Client: The target is the NADH:ubiquinone oxidoreductase 30kDa subunit domain-containing protein from Atribacterota, possibly just one domain of it.

Target sequence: MEYMKPDEIVELFKKKLKKSAIIDNKIETKTAGIKKNSYNIIRLQINSEDLKDAVKLLSTLHFPHLAIISGNDVGEEIELIYHFSIYYGEKFKEISIDLVIHLSKEDLRIPTITDLIPGAQVTEREMKEMMGIIFEGLPDLPNLFLPRDFSKNIYPFRKDEKGIYPLSENGNYVGNNIVKKEEVKKVE

Starting minibinder: GNRLIITMYLVLPYKSESGKPKVYRSKLEFDPNDPDSVKKEVLSNEEIDDLEGYGIEIIIERRYV

Structure prediction before any mutation:
């Protein structure tokens, strides 16, 4: 399949997925670096039950690179964002695709995608441990991120009573100073 | 270098199950295309007086080797 432009990719997803699968979509063009090179980000908000079909469809264009699953506690829901890219490895052709899913805190289940994208395992385990997401089909493995003596059912990225806020309210403030920094280093 | 290696450093202030304030520091290193490549190193897990002023830090480094 030849290269598809961002707007063509959005139309493909609308055509091939269930009509109800895409809740919202947006294409953003960003500039970066000293030369102000532009790049595109496709944002697709989808239902959790359509995640695997969306990843399968994306894979027909190019085997996607999953950089990270990020999670955000937005109150009654947790927002998960799957940060994919395709057409990587060719200068100025890379397209970022963010699959956005809102999960009710009443039902934090979502299918694993590790059968499609093996590299998703580490970042799924992060979201399981830090947010309390249940990835259906992911094996019940020992904690990768949290120490063994960490309290059960406490999730550090949550902003509700299951997060670290309640642990600090009666004495010491831990705060919402969650800092994620990404660095890219080329090593020969 | 065509092989990607991800290193994740975690700084996690928390209370242990026994209620002791601690700061946990770890390093994960893995090839994202090989889930079996994950290597974890616990750098420290030190008791502290209280959790005030501490936050969660995650540093992600990507290296092509």
């Amino acid at each position: 399949m030849e290269y598809m432009k961002p707007d063509e990719i959005v139309e493909l997803f609308k055509k091939k997925l269930k009509k109800s699968a895409i809740i919202d979509n947006k294409i953003e063009t960003k500039t970066a670096g000293i030369k102000k090179n532009s790049y595109n980000i496709i944002r697709l908000q989808i239902n959790s039950e359509d995640l695997k079909d969306a990843v399968k469809l994306l894979s027909t264009l190019h085997f996607p690179h999953l950089a990270i699953i990020s999670g955000n506690d937005v109150g009654e829901e947790i927002e998960l964002i799957y940060h994919f890219s395709i057409y990587y490895g060719e200068k100025f052709k890379e397209i970022s695709i963010d699959l956005v899913i809102h999960l009710s805190k009443e039902d934090l289940r979502i299918p694993t995608i590790t059968d499609l994208i093996p590299g998703a395992q580490v970042t799924e385990r992060e979201m399981k441990e830090m947010m309390g997401i249940i990835f259906e089909g992911l094996p019940d493995l020992p904690n990768l991120f949290l120490p063994r003596d960490f309290s059960k059912n406490i999730y550090p990225f949550r902003k509700d009573e299951k997060g670290i806020y309640p642990l600090s309210e009666n004495g010491n403030y831990v705060g919402n100073n969650i800092v994620k920094k990404e660095e890219v280093k080329k090593v020969e | 270098g065509n092989r990607l290696i991800i290193t994740m450093y975690l700084v996690l202030p928390y209370k242990s199950e026994s209620g002791k304030p601690k700061v946990y520091r770890s390093k994960l290193e893995f090839d994202p295309n090989d889930p079996d490549s994950v290597k974890k190193e616990v750098l420290s897990n030190e008791e502290i007086d209280d959790l005030e002023g501490y936050g969660i830090e995650i540093i992600i480094e990507r290296r092509y080797v």

Consultant: All structures and binding effects here are predicted by computation, not measured in a laboratory.

Client: What do the binder mutations Y24R and I56T do in the first round?

Consultant: They are predicted to be very harmful. R24 still rests on target P147. T56 keeps target P156 and F157 but loses I164, I178 and the backbone hydrogen bonds to N177 and V179. Smaller, polar threonine may suit that hydrophobic patch poorly. The starting sequence remains the working design.

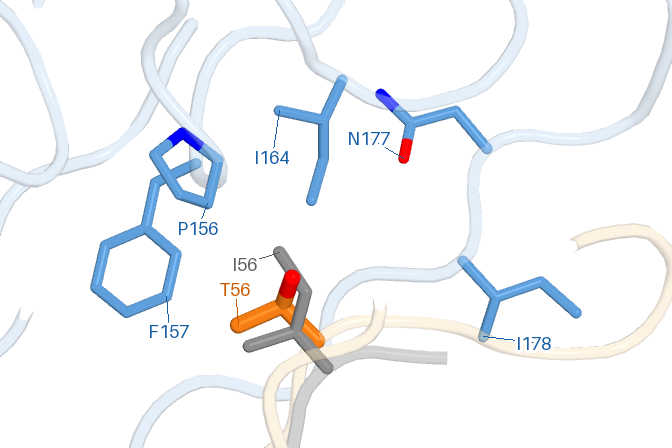
I56T near target P156, F157 and I164, with the old side chain gray, the new orange and target residues blue. Dashes in these pictures mark polar contacts in a single prediction; the description keeps to bonds found in a majority of the models.

Client: What about K40V with N45W?

Consultant: The modelled interface deteriorates sharply, leaving no reliable pose. Binder K40, on the third strand, donated a hydrogen bond to the backbone of target L144, which valine's side chain cannot do. Binder N45 only grazed the target, and tryptophan's share of the damage is unclear.

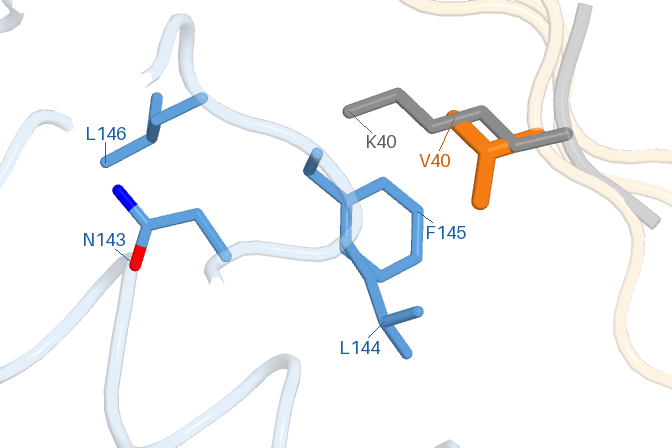
K40V beside target L144 and F145.

Client: And E17A with I58D?

Consultant: This is a better predicted binder and becomes the working design. In its loop, A17 keeps the backbone hydrogen bond to target D149, and a small neutral residue may suit that acidic neighbor. D58 keeps target F157 but loses K180 and K181 and sits near the like-charged E126, so its contacts don't explain the gain. Neither mutation can be credited alone.

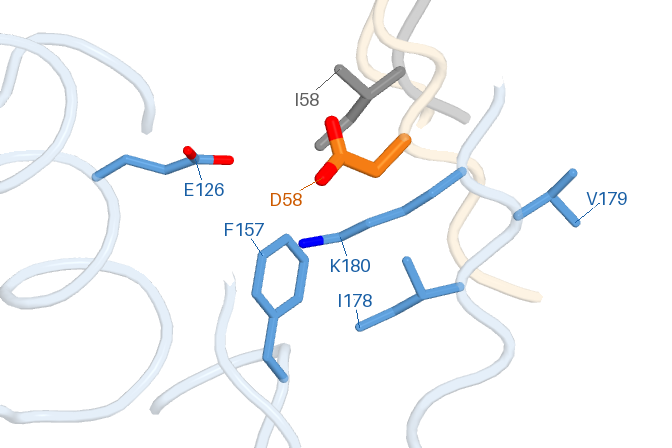
I58D among target E126, F157 and K180.

Client: What happens on adding F30Y and P35N?

Consultant: The modelled interface improves, and both are carried into the working design. Y30 lies against target V122 as phenylalanine did, while N35 merely brushes P118, where proline packed against P118 and G119. Elsewhere, binder L51 gains a backbone hydrogen bond to target Y165. The local contacts offer no clear reason for the improvement.

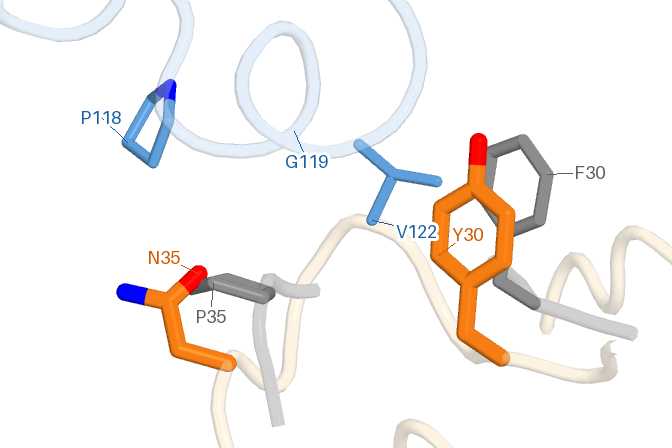
P35N and F30Y with target P118, G119 and V122.

Client: How does N33L with I56V fare?

Consultant: It is a far poorer predicted binder, with no dependable pose. Binder N33 had no stable target contact, whereas I56 packed against target P156 and F157. Valine's shorter side chain may underfill that spot, though an exposed leucine at 33 could also matter.

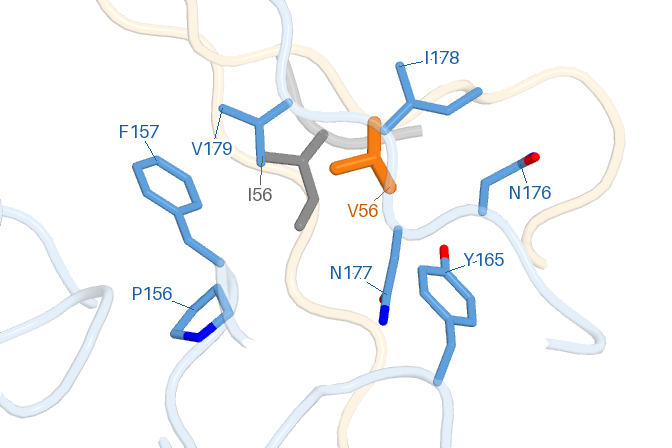
I56V near target P156 and F157, with the designs superimposed.

Client: What about N35T and K40S?

Consultant: The pair is predicted to be very harmful, and the binder's placement becomes uncertain. Binder N35 hardly touched the target. Serine, like valine, is probably too short to replace K40's hydrogen bond to the backbone of target L144.

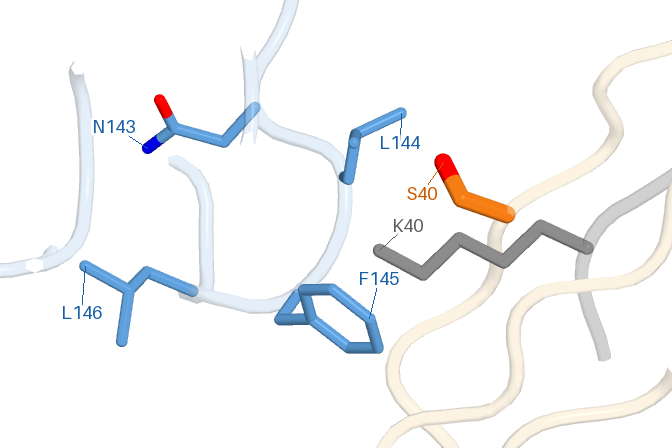
K40S beside target L144 and F145.

Client: Are Y14F and I56L tolerated?

Consultant: The modelled interface deteriorates badly, without a trustworthy pose. Phenylalanine lacks the hydroxyl through which binder Y14 presumably bonds to target D149. Leucine branches differently from isoleucine and may fit target P156 and F157 less well. Either could be responsible.

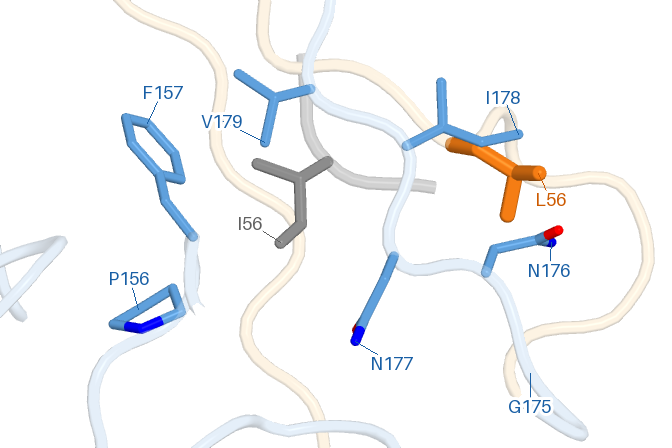
I56L near target P156 and F157, with the designs superimposed.

Client: What do K22R and R63E do?

Consultant: They give a much poorer predicted binder. R22 preserves the salt bridge to target D149, but E63 loses the bridge to target E188 and the packing against K186. Reversing that charge plausibly loosens the binder's fourth strand. The pose shifts, and binder L10 leaves target M130.

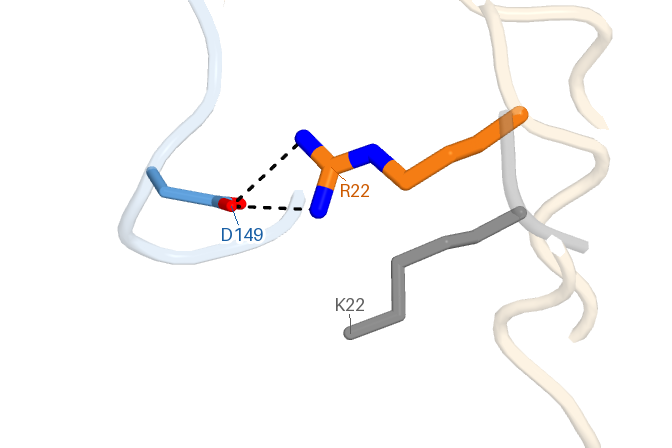
K22R with target D149.

Client: And Y54K with R63Y?

Consultant: These are predicted to be very harmful, and the binder adopts a different pose. K54 loses the backbone hydrogen bonds that Y54 made to target Y165 and N176. Uncharged Y63 cannot form a salt bridge to target E188 and lies against I178 and K180 instead.

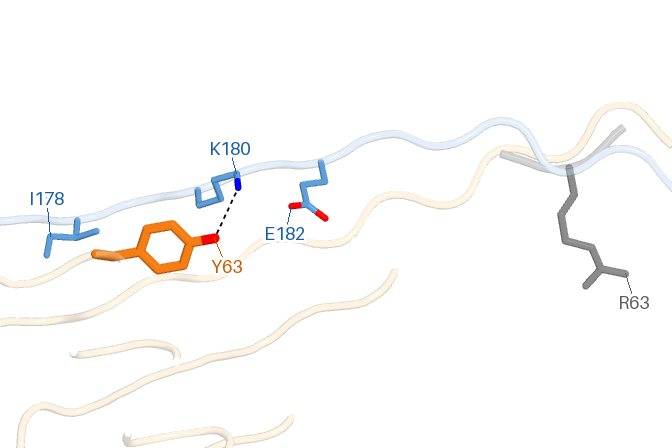
R63Y with target I178, K180 and E182, with the designs superimposed.

Client: How about D58Y and E61D?

Consultant: The modelled interface deteriorates greatly. Y58 still touches target F157 and removes the like-charge pairing with E126, while D61 loses an already faint contact. The pose shifts, taking binder L12 off target P156 and binder Y14 off P147. The mutated residues' own contacts don't explain why.

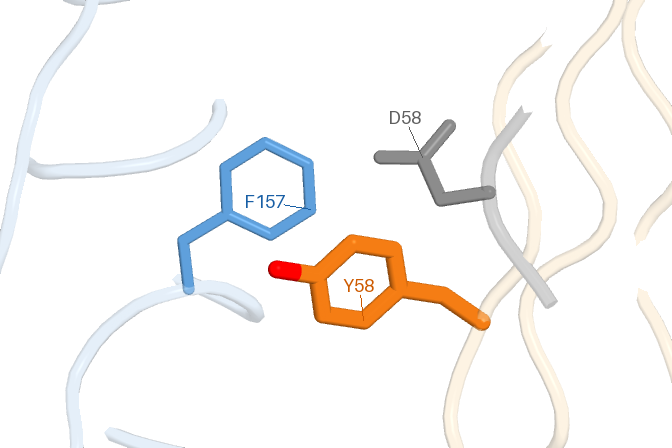
D58Y against target F157, with the designs superimposed.

Client: What comes of L12R with Y30H?

Consultant: A far poorer predicted binder. On the first strand, L12 nestled among target P147, F150, P156 and I164, while R12 meets M130 and L146 instead. A charged side chain probably suits that hydrophobic cluster badly. H30 retains target V122, but binder K22 loses its salt bridge.

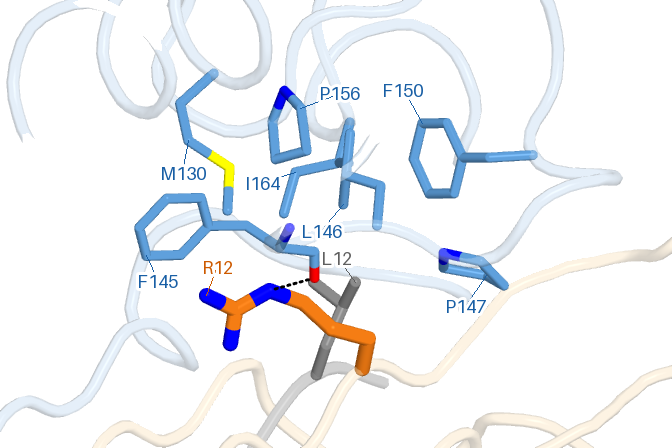
L12R among target M130, L146, P147, F150, P156 and I164.

Client: What do Y24R and I56T do in the current working design?

Consultant: Again they are predicted to be very harmful, now with no reliable pose. They replace an aromatic ring on target P147 and a hydrophobic side chain on P156 and F157. Both spots may prefer nonpolar packing, but the pairing hides which matters more.

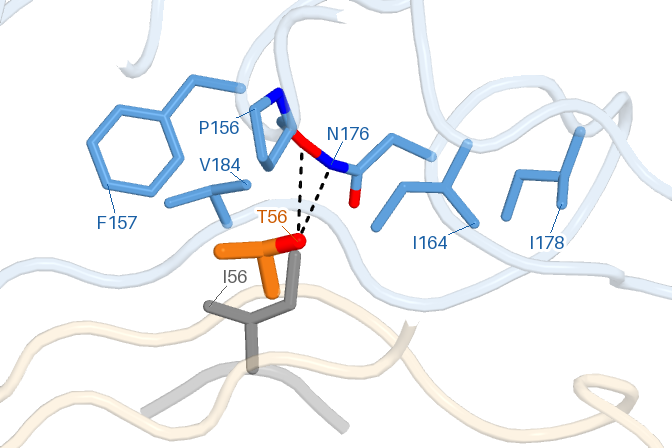
I56T near target P156, F157 and I178.

Client: And Y14E with Y54F?

Consultant: The modelled interface deteriorates severely. The binder sits differently, and neither new residue holds a stable target contact. Glutamate gives up Y14's packing on target P147 and F150 and may repel D149. Binder Y54's bonds were through its backbone, so the lost hydroxyl doesn't directly explain their disappearance.

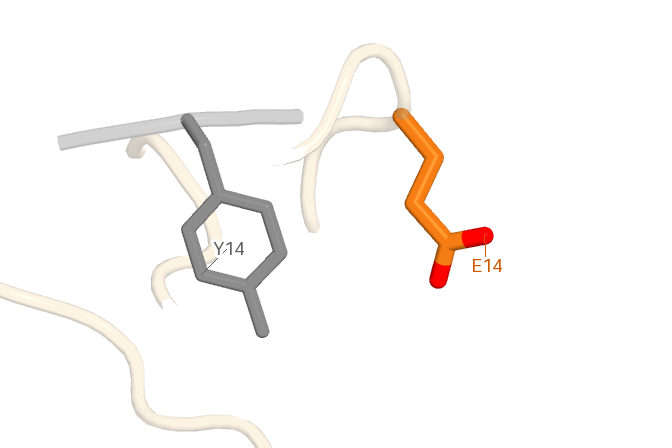
Y14E with the designs superimposed and no target residue near enough to draw.

Client: What about A17Y and Y24T?

Consultant: That makes a much poorer predicted binder. Y17 trades the backbone bond with target D149 for one to R148's backbone, and packs against both. T24 still touches target P147, but the pose shifts, with binder L12 leaving P147 and binder L28 leaving L144. New local contacts apparently don't make up for the lost ones.

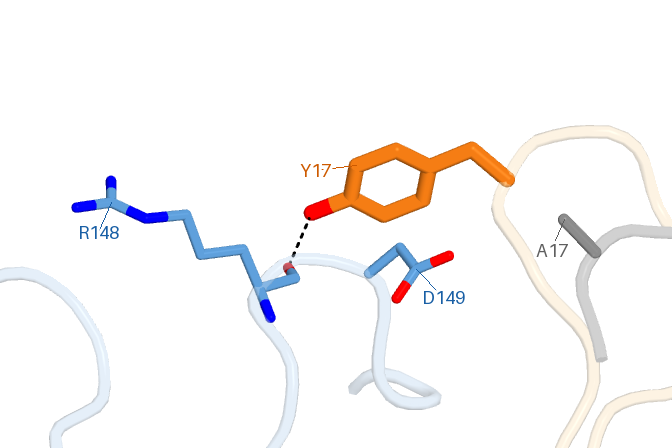
A17Y with target R148 and D149, with the designs superimposed.

Client: How do Y24F and V38E fare?

Consultant: They are predicted to be very harmful, with no credible pose. Phenylalanine keeps the ring that lay on target P147, while glutamate puts a charge where binder V38 touched hydrophobic target L144. V38E seems the likelier cause, though this round cannot separate them.

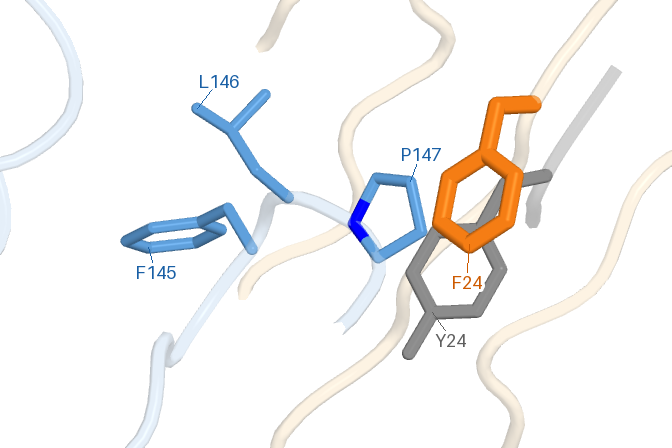
Y24F near target F145, L146 and P147.

Client: And E57L with D58T?

Consultant: The modelled interface deteriorates markedly. Binder position 57 has no stable target contact either way, and T58 keeps target F157. As with D58Y, the pose shifts and first-strand contacts with target M130, P156 and P147 are lost. Removing the charge near target E126 brings no predicted rescue in either pair.

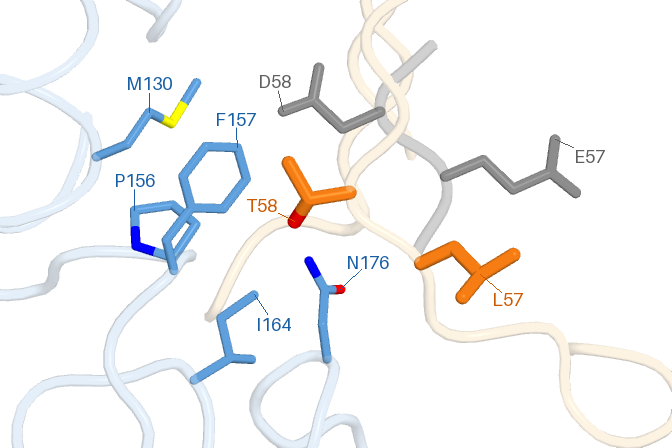
D58T and E57L near target P156 and F157, with the designs superimposed.

Client: What happens with N35T and L51N?

Consultant: The result is a far poorer predicted binder. T35 now touches target V122, but N51 loses leucine's packing and backbone bond with target Y165, only grazing E169. The pose shifts, and binder Y54 also lets go of Y165, suggesting that leucine helps seat this loop.

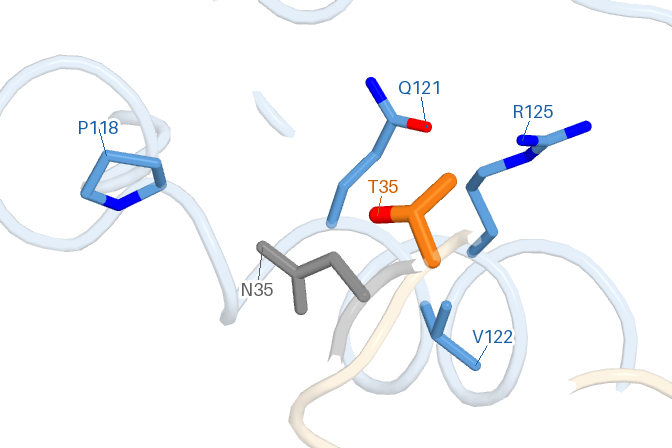
N35T near target P118, Q121 and V122, with the designs superimposed.

Client: What about Y54H and G55T?

Consultant: Those are predicted to be very harmful. The pose changes, H54 loses the backbone bonds to target Y165 and N176, and T55 has no stable contact. Glycine may permit a loop shape that threonine resists, although every replacement of Y54 has also come with a different pose.

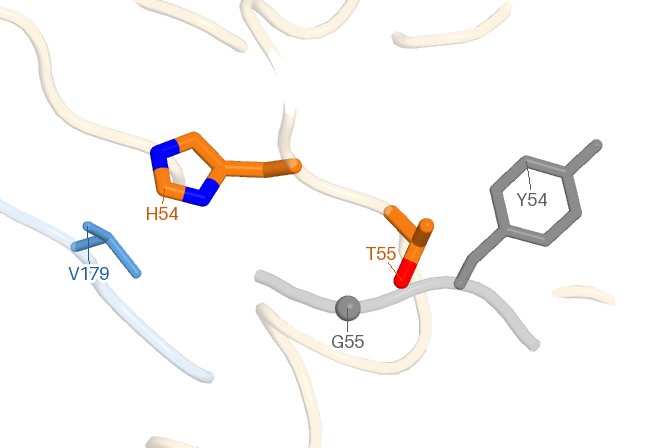
Y54H and G55T near target V179, with the designs superimposed.

Client: Which design is best overall?

Consultant: The working design from round four, carrying E17A, F30Y, P35N and I58D. It is a better predicted binder than the start, with a confidently modelled interface.

Final sequence: GNRLIITMYLVLPYKSASGKPKVYRSKLEYDPNDNDSVKKEVLSNEEIDDLEGYGIEDIIERRYV

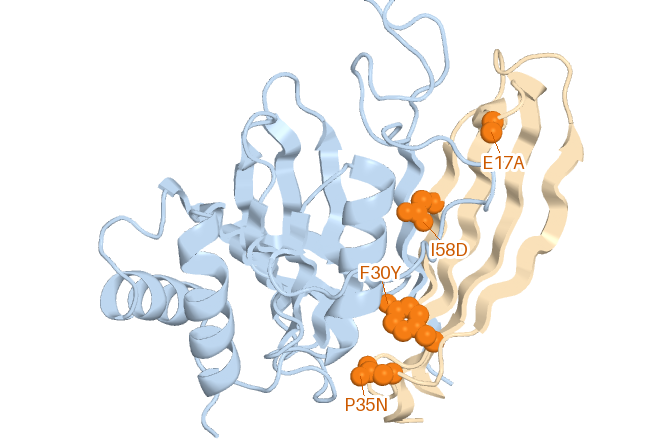
The whole final complex, with the target pale blue, the binder pale orange and the mutated side chains as orange spheres.

Client: So what does this target want from a binder?

Consultant: Mutations came in pairs, so individual preferences are inferences. The predictions favor hydrophobic side chains along the target's 144–157 loop: binder M8, L28 and V38 against L144 and F145, L12 against P147, F150 and P156, Y24 on P147, and isoleucine at 56 on P156 and F157.

They also favor polar anchors: binder Y14 and K22 to target D149, the long K40 to the backbone of L144, and R63 to E188. Binder L51 and Y54 hold target Y165, while R62 and Y64 pair backbones with the target's terminal strand. Keep A17, Y30, N35 and D58, though their separate roles are unresolved.

The predictions disfavor charges at the hydrophobic contacts, shortening K40, removing R63's positive charge and altering the loop around Y54. Even conservative swaps at binder positions 14 and 56 came with large predicted losses.